User: The target is a phage-related protein from Nitrospira.

Target sequence: MKSITFHPKALAFIRDQSPLLKRELGEALRDLQKGISIGLPLSRPMPSVASGAHELRVRSTTTTVRVFYFVKLADTILVFHGFQKKTQKTPAHEIALGQRRLQEMVDGND

Starting minibinder: MEKYSKEERALFKRAKEIFKYAFKNGKITKEEREKLIKALIESFEMPNFAKNVAKMSLDYFAEAIISHLNDNYGLDLSLEDIQ

Predicted complex (target, then binder):
């Protein structure tokens, strides 16, 4: 099974979510750890963030959140950004945060 | 598609309608439409697809597909555009 590493800001965001939303996210992340792929529409590539980065769509009854993740070659899943999306298009601010946070995780652990 | 449930087939049909709209309105190319259909088929073949979509309404599924098009193809579609 692959390991998971969270950017501190992504973990803080996730911890603030409802129990139902955290359960749905946990199930998806466990599937990824087992090597089970998730495709459209729950997951999609996010090349604007980085080649190999993906976005997971997680829903409760009233709220949808997005979680950026990257499956690292060394059997690690990096979960590096989460946000609530109110529009059909990801704001540039969230893309920029994703880029920075992924880089922090990659640079900070060499 | 005969191995998929009635509900799954409705989801697939709805996504194809969205792709057809984008193509006919010049928002994506023929090649991009074919790539999107292929990606959708690949998603339907994944082990947990049925579980992952079981709680989705047709409109929620459509919104997720539109979001993918908008972010990954640089579009500005809405559900109202497609009806």

All structures and binding outcomes here are computed, not measured.

Is it correct to say that the binder's I65R variant outperforms the starting design?

Model: Incorrect; predicted binding is far worse. I65, in the binder's fourth helix, rests against target P41, and with arginine the complex cannot be modelled reliably. A long, charged side chain probably suits this nonpolar contact poorly. The starting design stays.

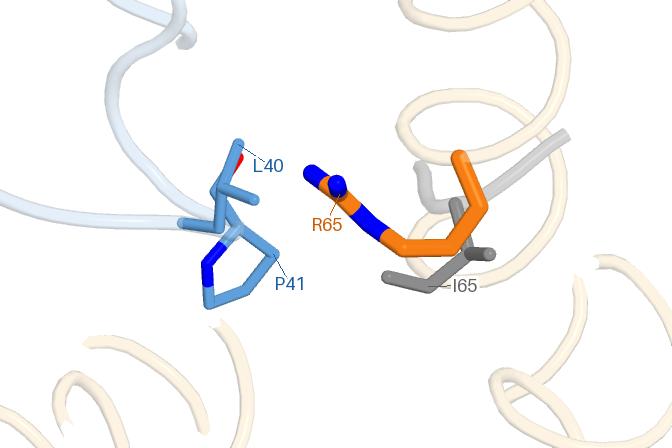
I65R beside target L40 and P41, with the old side chain gray, the new one orange and target residues blue. Here and below, any dashes link polar atoms that lie close in one sampled model; the discussion ignores those that don't recur across predictions.

User: Characterise the effect of D71K on binding.

Model: Very unfavourable: predicted binding falls sharply. D71, also in helix 4, forms salt bridges with target R44 and K85 and hydrogen bonds with target T90. Lysine leaves the binder's placement uncertain, probably because it brings positive charge to an already positive patch. The mutation is dropped.

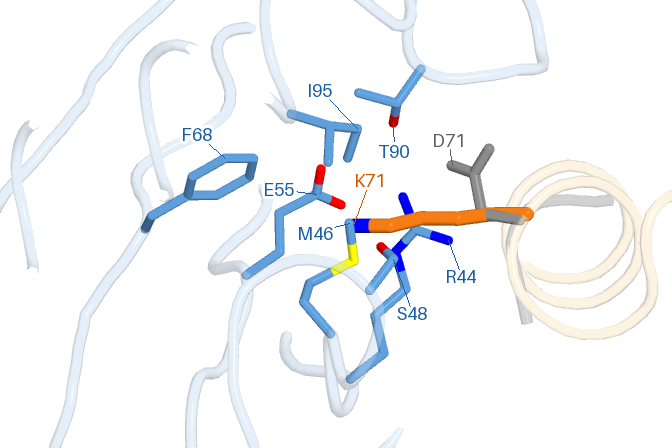
D71K laid onto the earlier design's pose, near target R44, E55 and T90.

User: Assess whether A39Q/A50G damages binding.

Model: It doesn't; predicted binding improves. In helix 2, A39 only grazes target L40, whereas the longer glutamine lies against it. Position 50, in helix 3, makes no lasting target contact with either residue. Binder V53 also gains contact with target P41, and binder H68 with target P45. Closer packing may explain the gain, though neither mutation is tested alone. This becomes the best design so far.

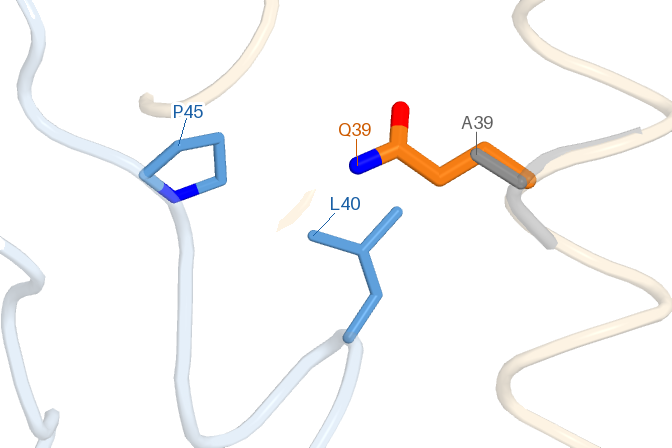
A39Q with target L40 and P45.

User: Does N52L/D76Y outperform the best design so far?

Model: No; it is predicted to underperform badly, with no dependable binding arrangement. N52 in helix 3 touches target L42, while D76 sits in a loop with no steady hold on the target. Both mutations replace polar side chains with more hydrophobic ones, but the contacts don't reveal which does the harm. Neither is kept.

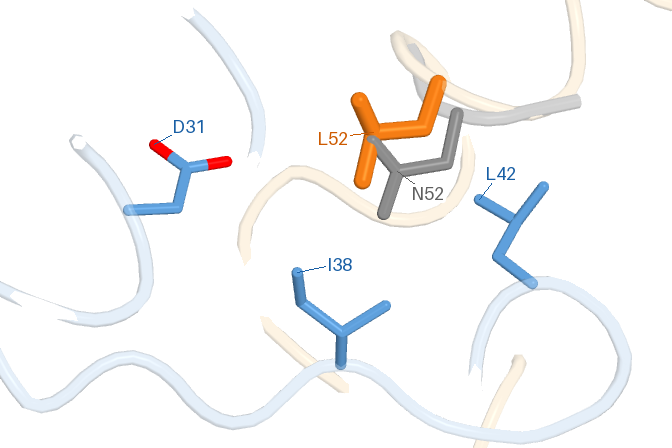
N52L near target D31, I38 and L42.

User: What is the effect of N48R?

Model: Unfavourable: predicted binding suffers. N48, in helix 3, hydrogen-bonds to target D31. Arginine makes a salt bridge there and touches target I36, but also approaches the positive target K34. Elsewhere, hydrogen bonds from binder S67 to target Q88 and binder N72 to target R44 disappear. Repulsion and these losses may outweigh the new bridge, so N48 stays.

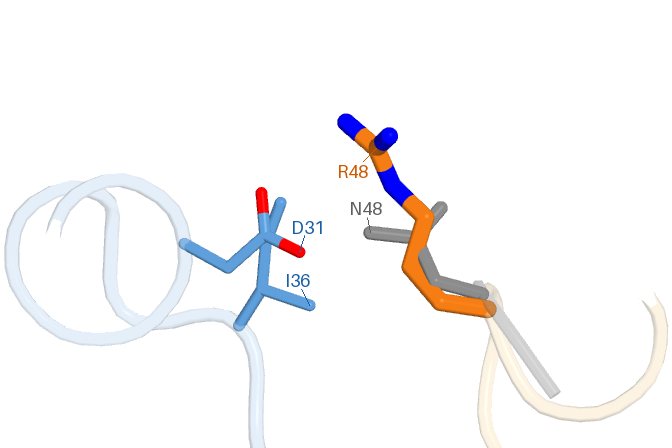
N48R with target D31 and I36.

User: Does M46E/S67T damage binding?

Model: It does; predicted binding weakens. Loop residue M46 lies across target S37, I38 and G39; glutamate still touches the first two and hydrogen-bonds to the G39 backbone. In helix 4, threonine touches target Q88 but loses serine's hydrogen bonds to target Q88 and R44. Salt bridges appear elsewhere, while the contacts of binder Q39 with target L40 and binder V53 with target P41 vanish. Either mutation could be responsible, and both are dropped.

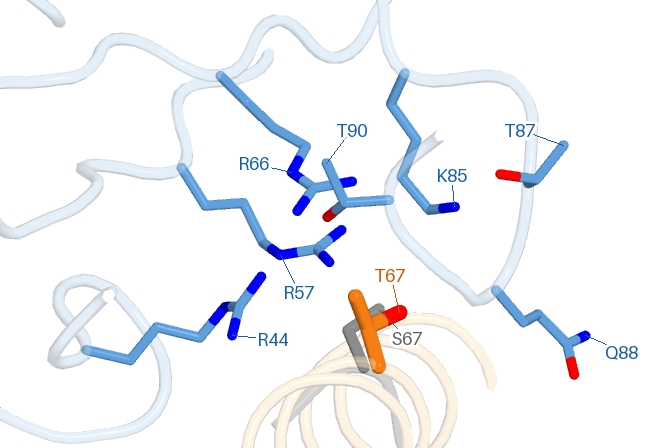
S67T among target R44, R66, K85 and Q88.

User: Is it correct that A64L outperforms the best design so far?

Model: Correct; its predicted binding is stronger. A64 in helix 4 touches target P41 and R57. Leucine keeps these contacts and adds a hydrogen bond to R57 involving the backbone, although binder Y60 loses its hold on that arginine. The larger nonpolar side chain probably fills the space beside the proline better. A64L is carried forward.

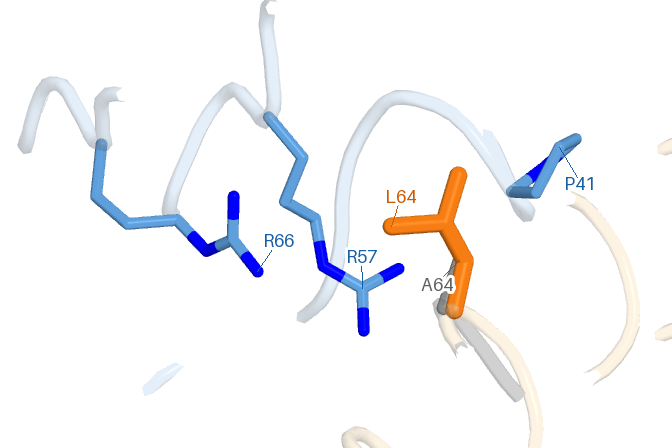
A64L with target P41, R57 and R66.

User: Characterise the effect of F19I/D71E.

Model: Unfavourable: predicted binding declines. Position 19, in helix 1, has no steady target contact before or after. E71 retains the salt bridge to target R44 and reaches target K89, but of the hydrogen bonds to target T90 keeps only that to the backbone. Binder K51 loses its salt bridge with target D31, and packing around target P41 rearranges. The cost cannot be assigned to one mutation, and the pair is set aside.

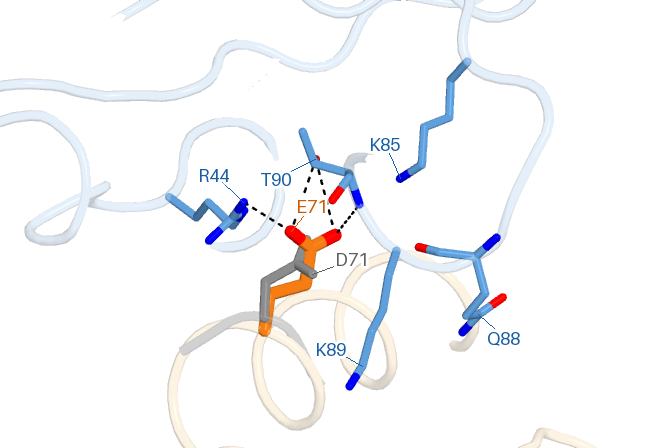
D71E with target R44, K85, K89 and T90.

User: Assess whether V53I damages binding.

Model: It does; predicted binding suffers. At this helix 3 position, valine and the slightly larger isoleucine both lean on target P41, so the contacts don't explain the decline. The best design so far is unchanged.

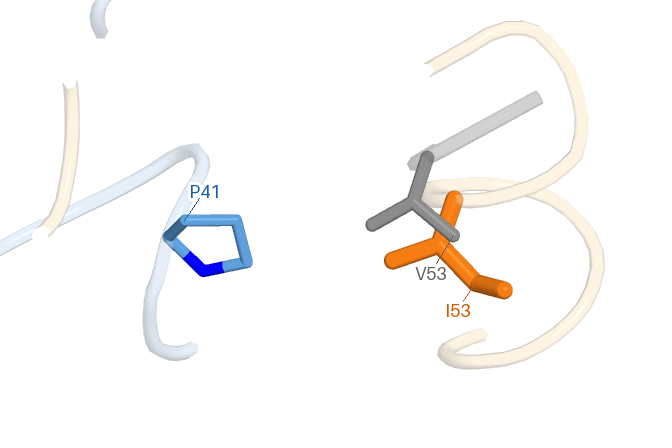
V53I beside target P41.

User: Does S67E/S78T outperform the best design so far?

Model: No; predicted performance is on par. S67 hydrogen-bonds to target K85 at this stage. Glutamate forms salt bridges with target R57, R66 and K85, but sits near the negative target E55. Loop position 78 loses a faint contact with target Q88, and binder N72 loses its hydrogen bonds to target R44 and P45. Gains and losses may cancel, and neither mutation is adopted.

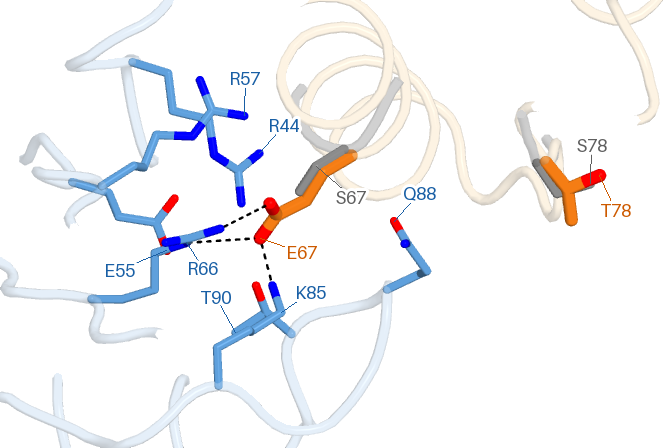
S67E and S78T with target E55, R57, R66, K85 and Q88.

User: How does N48D affect binding?

Model: Very unfavourably: predicted binding drops steeply, and no convincing complex emerges. Asparagine's amide can donate a hydrogen bond to target D31. Aspartate is similar in size but cannot ordinarily donate one, and probably repels that carboxylate. N48 is retained.

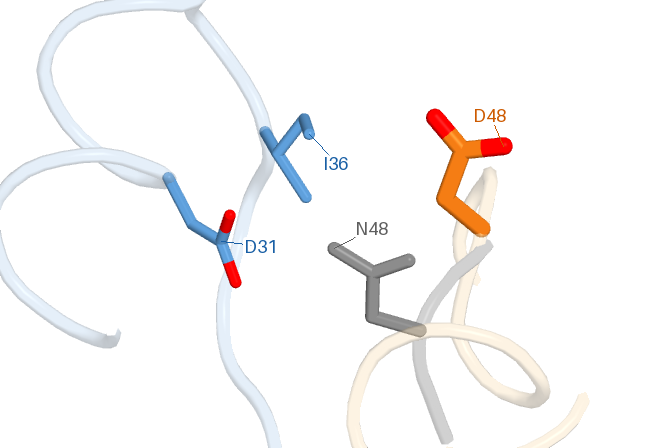
N48D near target D31 and I36.

User: Assess whether V53I/H68T damages binding.

Model: It doesn't; predicted binding improves. I53 still touches target P41. In helix 4, H68 contacts target L40, R44 and P45; the smaller threonine gives up P45 but hydrogen-bonds to target R57. Binder Q39 loosens its contact with target L40. Since V53I alone is unfavourable on the same design, H68T appears to drive the gain, perhaps through its hydroxyl. Both mutations are carried forward.

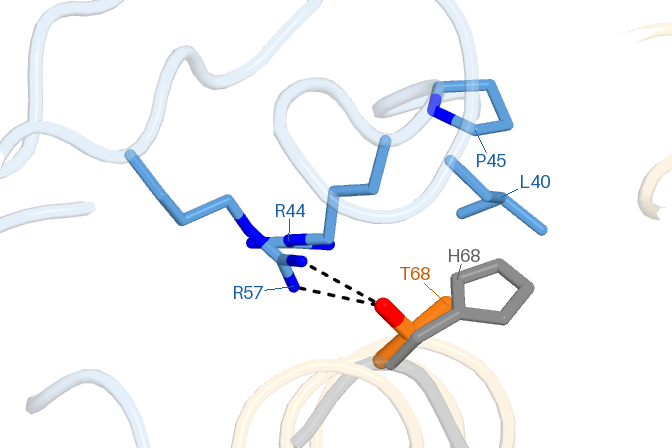
H68T with target L40, R44, P45 and R57.

User: Is it correct that N48Y/N72S outperforms the best design so far?

Model: Incorrect; predicted binding is much weaker. Y48 lies against target D31, I38 and L42 without asparagine's hydrogen bond to D31. In helix 4, N72 hydrogen-bonds to target R44 and the P45 backbone, whereas the shorter serine merely brushes R44. Losing polar anchors at both sites is a plausible cause, though their shares are unknown. Both asparagines stay.

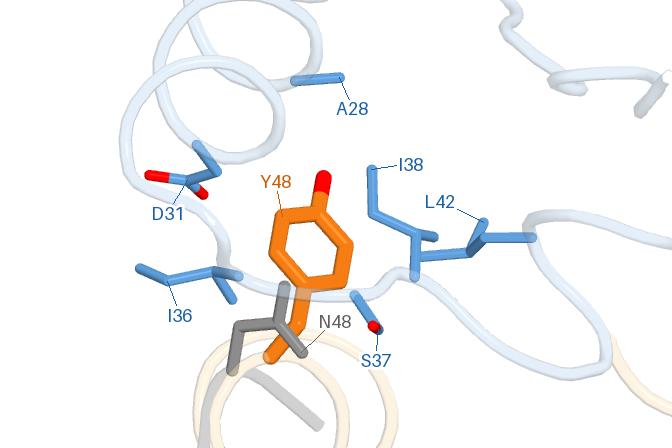
N48Y with target D31, I38 and L42.

User: Characterise the effect of Q39M/D71K.

Model: Very unfavourable: predicted binding suffers heavily, and the binder's position becomes uncertain. Q39 by now only skims target L40 and P45, while D71 holds target R44 and T90. D71K alone already gives a large loss, so charge repulsion could suffice here, and little can be inferred about methionine. The variant is discarded.

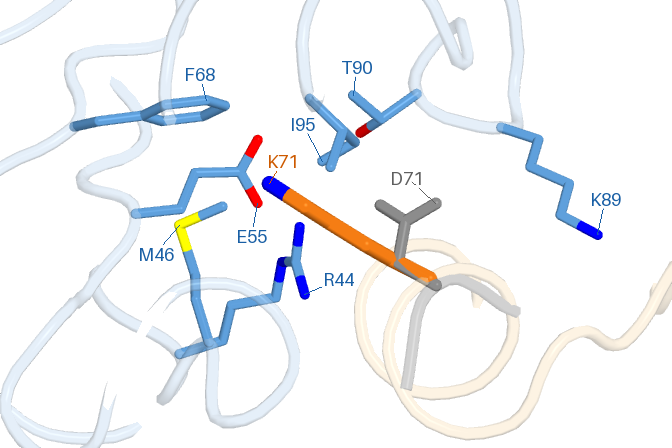
D71K laid onto the earlier design's pose, near target R44, K89 and T90.

User: Does F49H/N52K/D71E damage binding?

Model: It doesn't; predicted binding improves, and the binder shifts on the target. In helix 3, F49 scarcely reaches target L40 and P41, whereas histidine hydrogen-bonds to target D31 and nestles against target I38 and L42. K52 trades contact with target L42 for salt bridges to target E24 and E27. E71 keeps its bonds to target R44 and T90 and adds a salt bridge to target K85. Binder S43 and M46 lose some packing along the target's S37 to L40 stretch.

Better charge matching may explain the gain, but no mutation earns individual credit, especially as D71E also appears in a weaker variant. All three are kept.

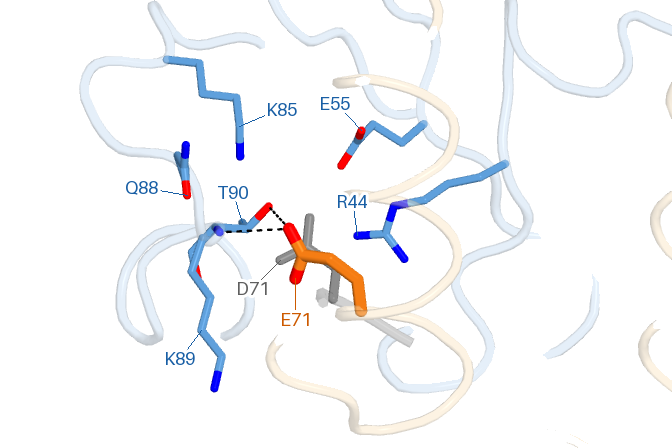
D71E with target R44, K85, K89 and T90.

User: Does S67L outperform the best design so far?

Model: No; it is predicted to bind far less well. S67 now lies just within reach of target R57 and Q88, and leucine presses against both and target R66. It probably puts nonpolar bulk among polar groups without offering them a partner, whereas glutamate, tolerated alongside S78T, can pair with the arginines. Serine stays.

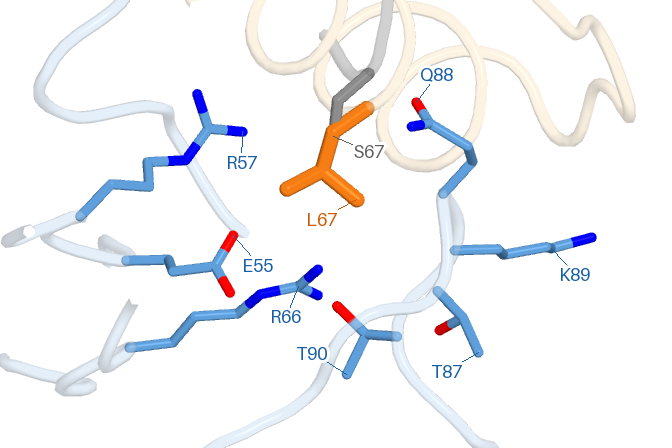
S67L among target R57, R66 and Q88.

User: What is the effect of L40D/Y60A/N72R?

Model: Very unfavourable: predicted binding falls a long way, with no trustworthy placement. Binder L40, in helix 2, lightly touches target L40 and P41; binder Y60, in helix 4, rests on target R59; and binder N72 bonds to target R44 and P45. The mutations put charge beside a nonpolar patch, remove an aromatic ring and bring arginine near arginine. Any of these could hurt, and none is kept.

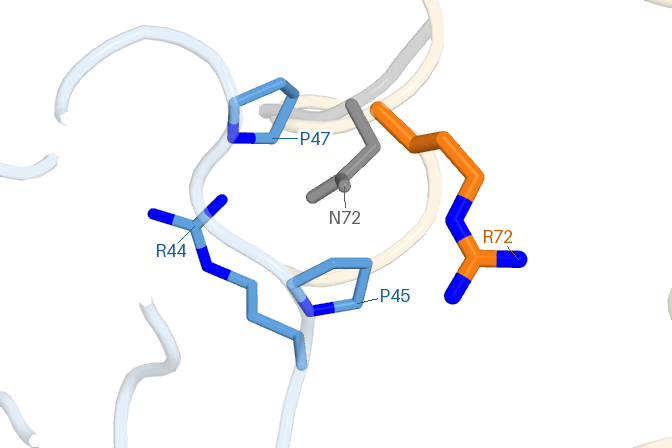
N72R laid onto the earlier design's pose, near target R44, P45 and P47.

User: Assess whether E42I damages binding.

Model: It doesn't; predicted binding improves. E42 in helix 2 has no lasting target contact, but isoleucine settles onto target S37, I38 and G39. Binder Q39 gains a backbone-to-backbone hydrogen bond with target L40 and contact with target P45, while binder S43 bonds to the target G39 backbone. The nonpolar side chain seems to draw the helix against this loop. E42I is kept.

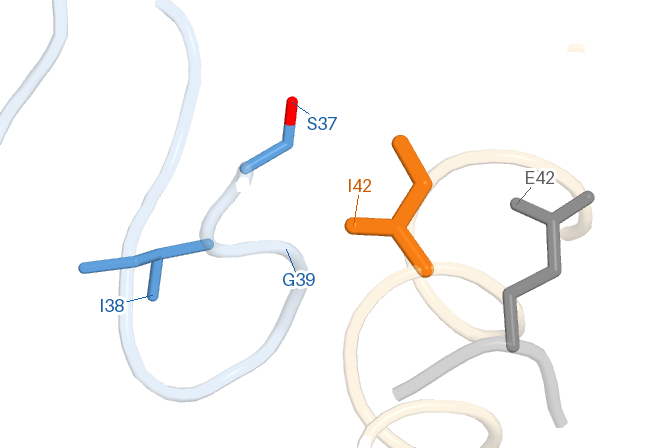
E42I with target S37, I38 and G39.

User: Which design is best overall, and what does this target want from a binder?

Model: The best carries A39Q/E42I/F49H/A50G/N52K/V53I/A64L/H68T/D71E. It has a confidently modelled interface and is predicted to bind far better than the starting design.

Its sequence is: MEKYSKEERALFKRAKEIFKYAFKNGKITKEEREKLIKQLIISFEMPNHGKKIAKMSLDYFAELIISTLNENYGLDLSLEDIQ

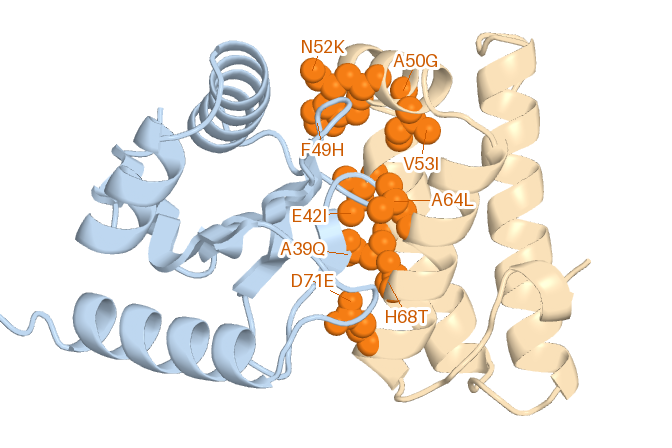
The final complex, with the target pale blue, the binder pale orange and side chains that differ from the start as orange spheres.

The predictions favour nonpolar cover for the target's S37 to L42 loop: binder I42 over S37 to G39, and binder L64 beside P41, joined by I53, M56 and F61. Binder Q39 and S43 hydrogen-bond to that loop's backbone.

Around this patch, they favour matched polar groups: an acid at binder 71 for target R44, K85 and T90, and hydrogen bonds from binder T68 to target R57 and binder N72 to target R44 and P45. Binder H49 meets target D31 and binder K52 meets target E24 and E27, although these are supported only as part of a combination.

The predictions argue against arginine at binder 65, lysine at 71, leucine at 67, and aspartate or arginine in place of N48. Extra salt bridges or contacts do not guarantee a predicted gain, particularly when existing hydrogen bonds are lost.